Engineer: The target is the repressor of the phase 1 flagellin gene from Salmonella abony, and its site spans helix, strand and loop residues.

Target sequence: MECMAVNDISYGREAEIWPRDYSMLARRVQFLRFNDIPVRLVSNNARIIIGYIAKFNPRENLILASDKPKGNKRIEVKLESLAILEELSGNDAFNLSLVPTDEFNLQQYTPSRRDYFSICNKCYKQGVGIKIYMKYGQVLTGKTTGVNACQVGVRTSNGNHMQVMFDWVSRITSSDYAE

Starting minibinder, 94 residues: GILRVFRLAIELLEKAGGGSEEFRKAVIDEMEDFVDSLRDVTEVVKDQLEQMIKRGDDDWEEFIEFAEEQFSMAIRKAERHLREIYEEYKEKRQ

How do they meet?

Analyst: Binder helices 2 and 3 cover the target's Q30, F31, F34 and P58, with salt bridges to target residues including R27, R33, D36, R59 and K70. All structures and binding effects here are predictions, not measurements, and may be mistaken.

Engineer: Our reference, the best design so far, is the starting one. What about I28L and Q51R in helix 2? I28 has no lasting target contact, and Q51 touches target D21.

Analyst: This candidate probably underperforms in silico. L28 stays uninvolved, while R51 hydrogen-bonds to the target's R20 backbone but approaches its R59. Repulsion between those positive charges may be the cost.

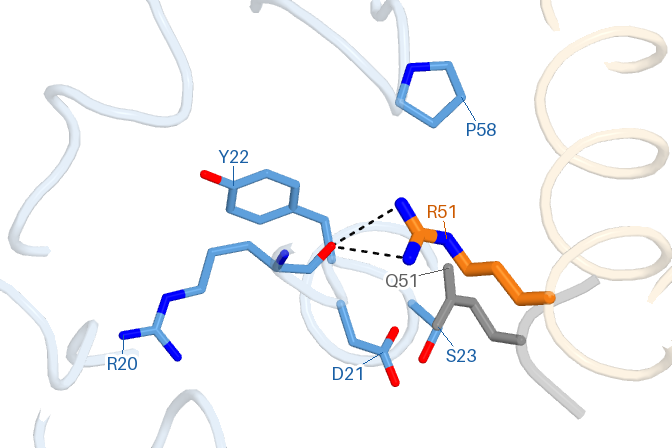
Q51R near target R20, D21 and Y22, with the old side chain gray, the new one orange and target residues blue. Only one of the repeated predictions is pictured each time, with dashes for its possible hydrogen bonds; the text follows the consensus of the predictions, so the two can differ.

Engineer: And D40Y with K77H? D40, in helix 2, forms a salt bridge with target R33. K77, in helix 3, meets the target's R33 backbone, F34 and D36.

Analyst: The pair draws about level with the reference and is not kept. Y40 trades its salt bridge for contact with target F56, N57 and P58, while H77 touches target F34 and hydrogen-bonds to target D36. The substitutions could be neutral or could offset each other.

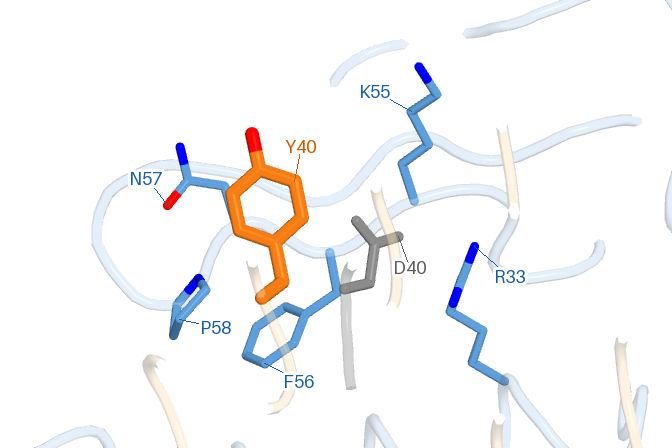
D40Y among target R33, F56, N57 and P58.

Engineer: What about K77H alone, replacing the lysine that pairs with target D36?

Analyst: It outperforms in silico by a wide margin and becomes the reference. H77 gives up the bond to the target's R33 backbone, rests against its F34 and hydrogen-bonds to its D36. A compact polar ring plausibly suits both the aromatic and the acidic neighbor. This suggests that D40Y cancels the gain in the previous candidate.

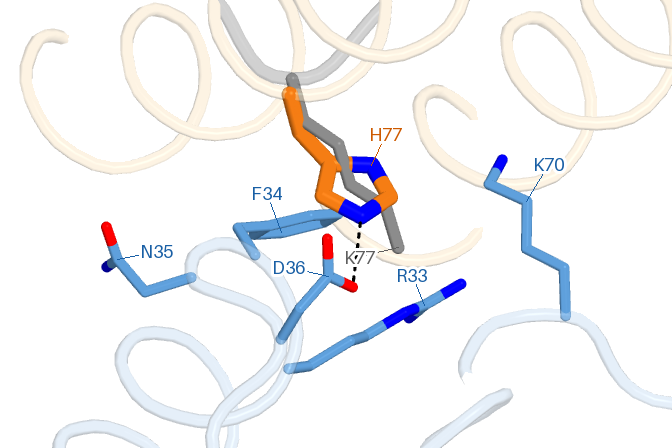
K77H beside target R33, F34 and D36.

Engineer: In helix 2, E30 and D33 both form salt bridges with target K70. How do E30D and D33E fare?

Analyst: They underperform in silico. Both bridges survive, and E33 also lies along target K70, but binder D40 loses contacts with target R33 and K55. Side-chain length may matter even when charge is conserved.

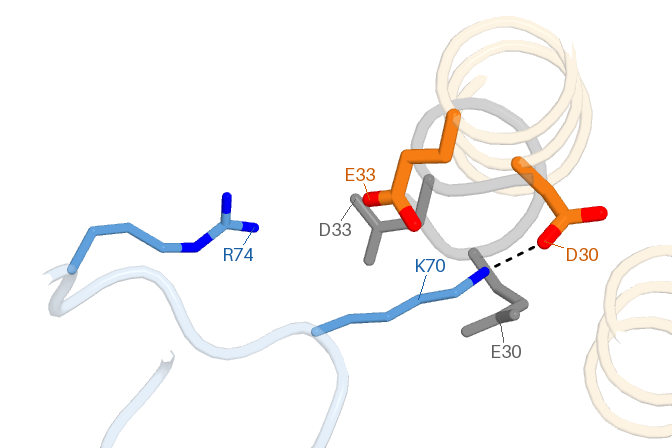
D33E and E30D with target K70 and R74.

Engineer: Next are D40W and M73Y. D40 now pairs with target R33 and K55, and M73, in helix 3, nestles against target Q30, F31 and F34.

Analyst: That candidate underperforms severely in silico. The binder cannot be placed reliably, so its new contacts are unknown. Bulky rings may crowd the interface, but neither substitution can be singled out.

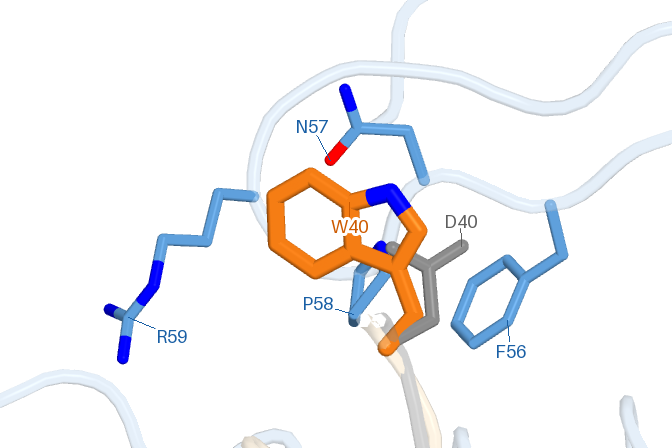
D40W near target F56, P58 and R59, with the old binder laid onto the new pose.

Engineer: Take H77K and H81Y in helix 3. Both histidines hydrogen-bond to target D36, with H77 also touching target F34, and H81 target K70.

Analyst: In silico, the pair underperforms. Y81 keeps the histidine's partners, and K77 recovers its original contacts. Losing H77 is the likely cause, given the earlier single substitution.

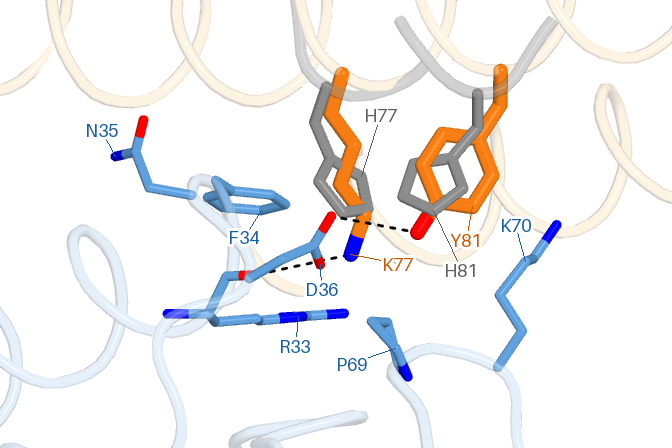
H77K and H81Y beside target F34, D36 and K70.

Engineer: Suppose H77K comes with Q51H instead? Q51 only grazes target D21 here, while H77 meets target F34 and D36.

Analyst: This underperforms heavily in silico. H51 hydrogen-bonds to target D21, but K77 sits near the positive target R33, and binder H81 loses target K70. The lysine again looks suspect, though the effects are not separated.

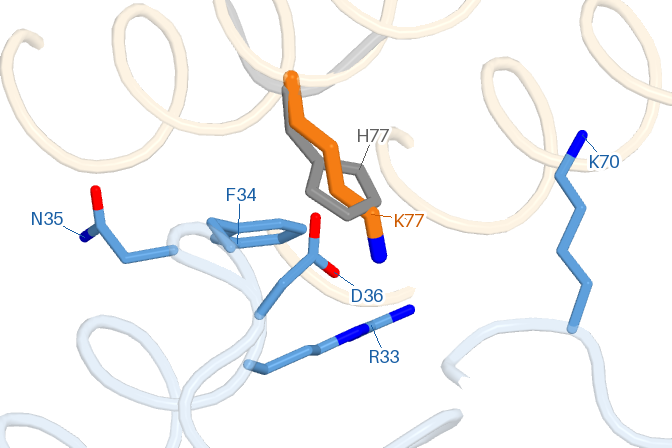
H77K among target R33, F34, D36 and K70.

Engineer: What does M73H do alone, where methionine touches target Q30, F31 and F34?

Analyst: It greatly underperforms the reference in silico. Of those partners, H73 retains only F34. A flexible, nonpolar side chain probably fills this aromatic patch better than a polar ring.

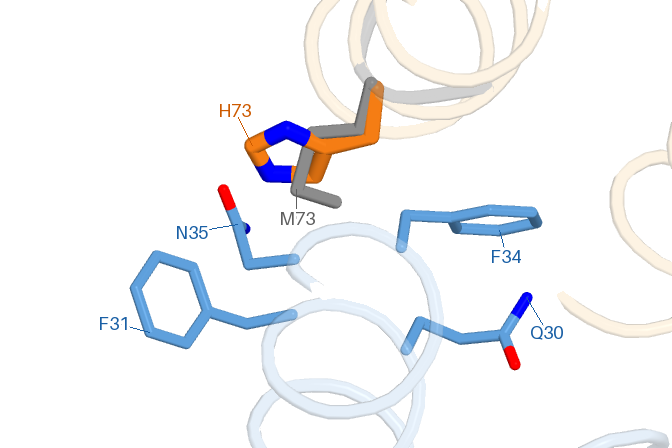
M73H facing target Q30, F31 and F34.

Engineer: Consider E43Y and R80V. E43, in helix 2, brushes target P58. R80, in helix 3, bonds to the target's F34 backbone and pairs with its D36.

Analyst: The prediction hardly moves, so the reference stays. Y43 leans on target N57 and P58, while V80 has no stable contact. Either a gain balances a loss, or neither position matters much.

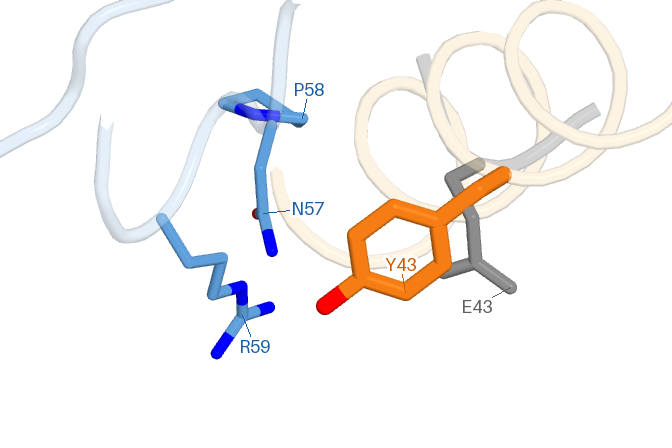
E43Y beside target N57, P58 and R59.

Engineer: How about Q51R with H77S? Q51 skims target D21, and H77 engages target F34 and D36.

Analyst: Together they underperform in silico. R51 gains a salt bridge to target D21 and a bond to the target's R20 backbone. S77 still touches target F34 but no longer bonds to target D36, which may outweigh those additions.

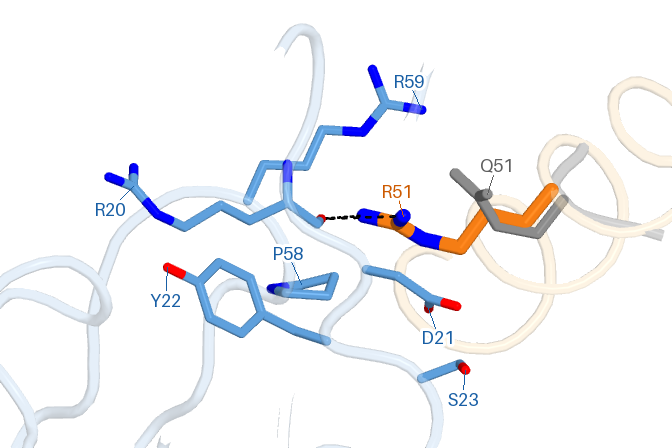
Q51R near target R20, D21 and R59.

Engineer: And V41I with R80Y? V41, in helix 2, rests on target F34, while R80 bonds to that residue's backbone and to target D36.

Analyst: This candidate slightly outperforms in silico, so I41 and Y80 join H77 in the reference. I41 stays against target F34, and Y80 only brushes target D36. Isoleucine's extra carbon may improve the fit, but neither substitution is isolated.

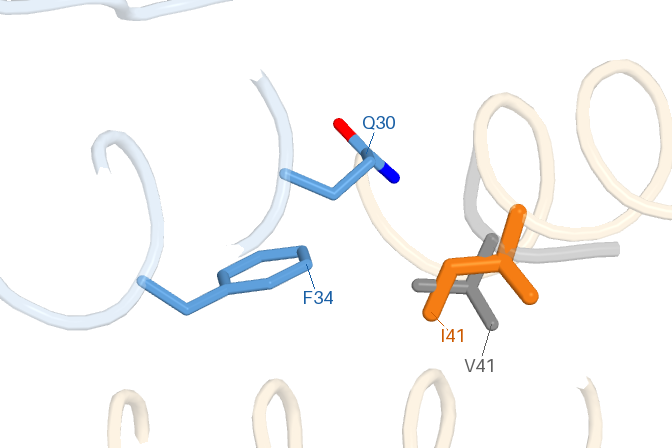
V41I with target Q30 and F34.

Engineer: What of Q48Y and F66D? Q48, in helix 2, lightly contacts target S23 and R27, and F66, in helix 3, lies against that arginine.

Analyst: They underperform a little in silico. Y48 hydrogen-bonds to target R27 and D66 forms a salt bridge with it, while binder D40, D47 and Q51 lose some packing. The new polar bonds may not repay those losses and the missing phenyl ring.

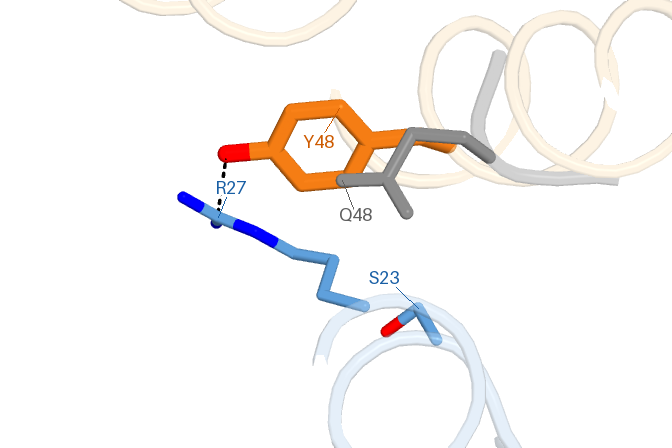
Q48Y beside target S23 and R27.

Engineer: How does H77S fare alone, replacing the ring that meets target F34 and D36?

Analyst: By a large margin, it underperforms in silico. S77 touches target F34 and bonds to its backbone, but the bond to target D36 is gone. Serine seems too small to serve both partners.

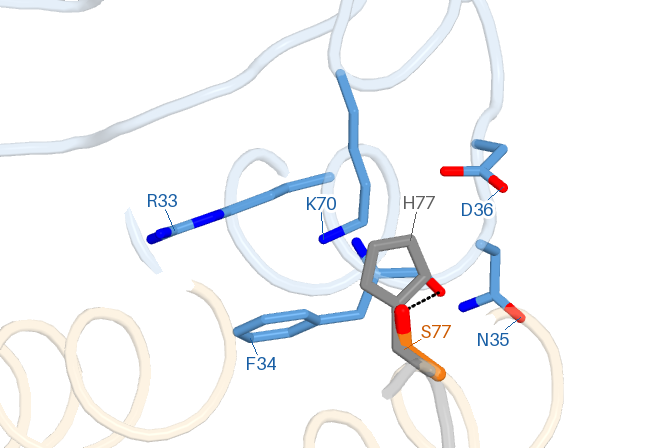
H77S near target F34, N35 and D36.

Engineer: And Q51H alone? In this reference, Q51 sits against target D21.

Analyst: It roughly ties in silico and is not carried forward. H51 adds a hydrogen bond to target D21, and binder Q48 engages target S23. These added contacts don't explain the flat result.

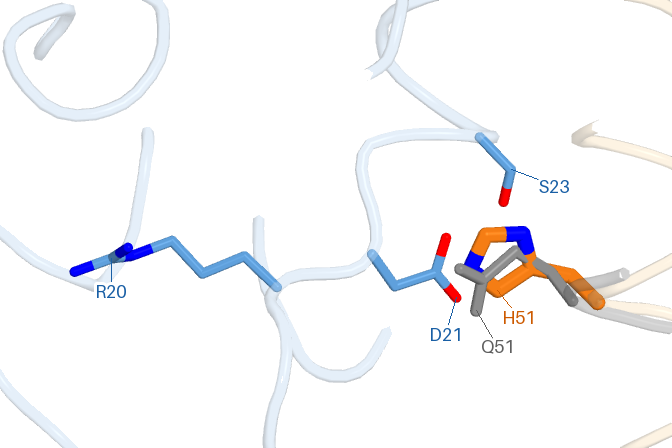
Q51H with target R20, D21 and S23.

Engineer: Now D47Y with H81Y. D47, in helix 2, touches the target's P58 and pairs with its R59, while H81 meets target D36 and K70.

Analyst: The candidate is on a par with the reference, which stands. Y47 spreads across target Y22, S23, P58 and R59 and bonds to the Y22 backbone, while Y81 preserves the histidine's contacts. The broader packing may be offset by the lost salt bridge or by H81Y.

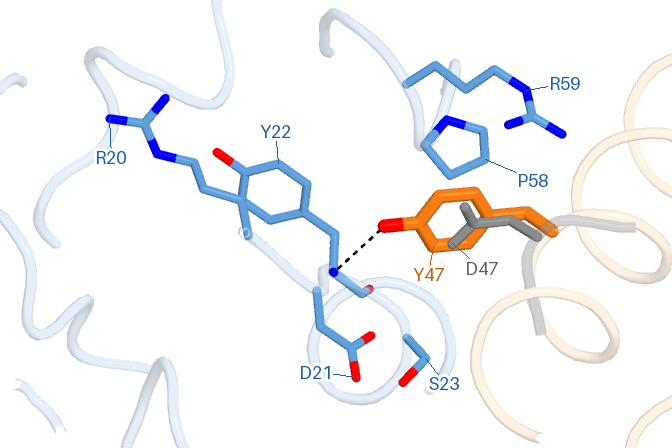
D47Y among target Y22, S23, P58 and R59.

Engineer: What about D36Q and D47E? The binder's own D36, in helix 2, pairs with target K55, and D47 meets target P58 and R59.

Analyst: These substitutions underperform in silico. Q36 touches target K55 without a salt bridge, and E47 keeps the aspartate's partners. Binder E50 and E62 lose their bridges, though binder E43 gains one. Poorer charge pairing may be responsible.

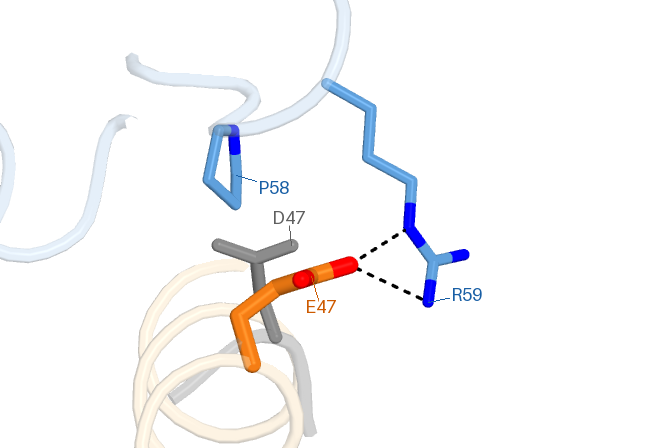
D47E beside target P58 and R59.

Engineer: And D47Y with F63L? D47 contacts target P58 and R59, while F63, in helix 3, has no persistent target contact.

Analyst: This pair outperforms in silico and becomes the reference. Y47 again bonds to the target's Y22 backbone and lies across its Y22, S23, P58 and R59, and binder Q48 engages target S23. L63 stays off the interface but might alter the binder's internal packing. Since D47Y only ties when paired with H81Y, it cannot take sole credit.

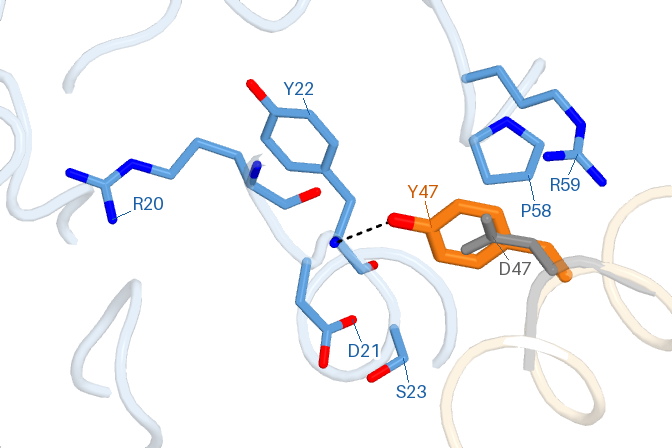
D47Y with target Y22, S23, P58 and R59.

Engineer: Which design is best overall?

Analyst: The one carrying V41I, D47Y, F63L, K77H and R80Y. It far outperforms the start in silico, with a confidently predicted interface.

Its sequence: GILRVFRLAIELLEKAGGGSEEFRKAVIDEMEDFVDSLRDITEVVKYQLEQMIKRGDDDWEELIEFAEEQFSMAIRHAEYHLREIYEEYKEKRQ

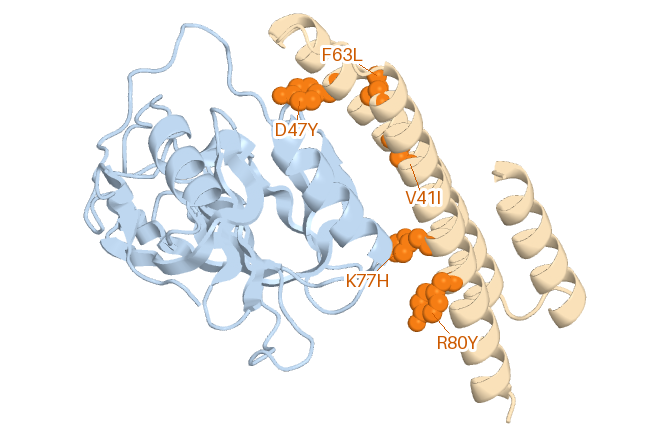
The final complex, with the target pale blue, the binder pale orange and side chains that differ from the start as orange spheres.

Engineer: So what does this target want from a binder?

Analyst: The predictions favor close cover of target F34 and its neighbors. The clearest preferences are histidine at binder position 77, reaching target F34 and D36, and methionine at 73, against target F31 and F34. Evidence from paired substitutions also supports a branched nonpolar isoleucine at binder 41 and a tyrosine at 47, spanning target Y22 and P58. Around these, the favored design keeps acids at binder 30 and 33 for target K70, aspartate at 40 for target R33, and phenylalanine at 66 against target R27.

The predictions disfavor lysine or serine at binder 77 and histidine at 73. Less certainly, they disfavor large rings at 40, tyrosine at 73 and arginine at 51. An extra hydrogen bond or salt bridge does not by itself assure better predicted binding.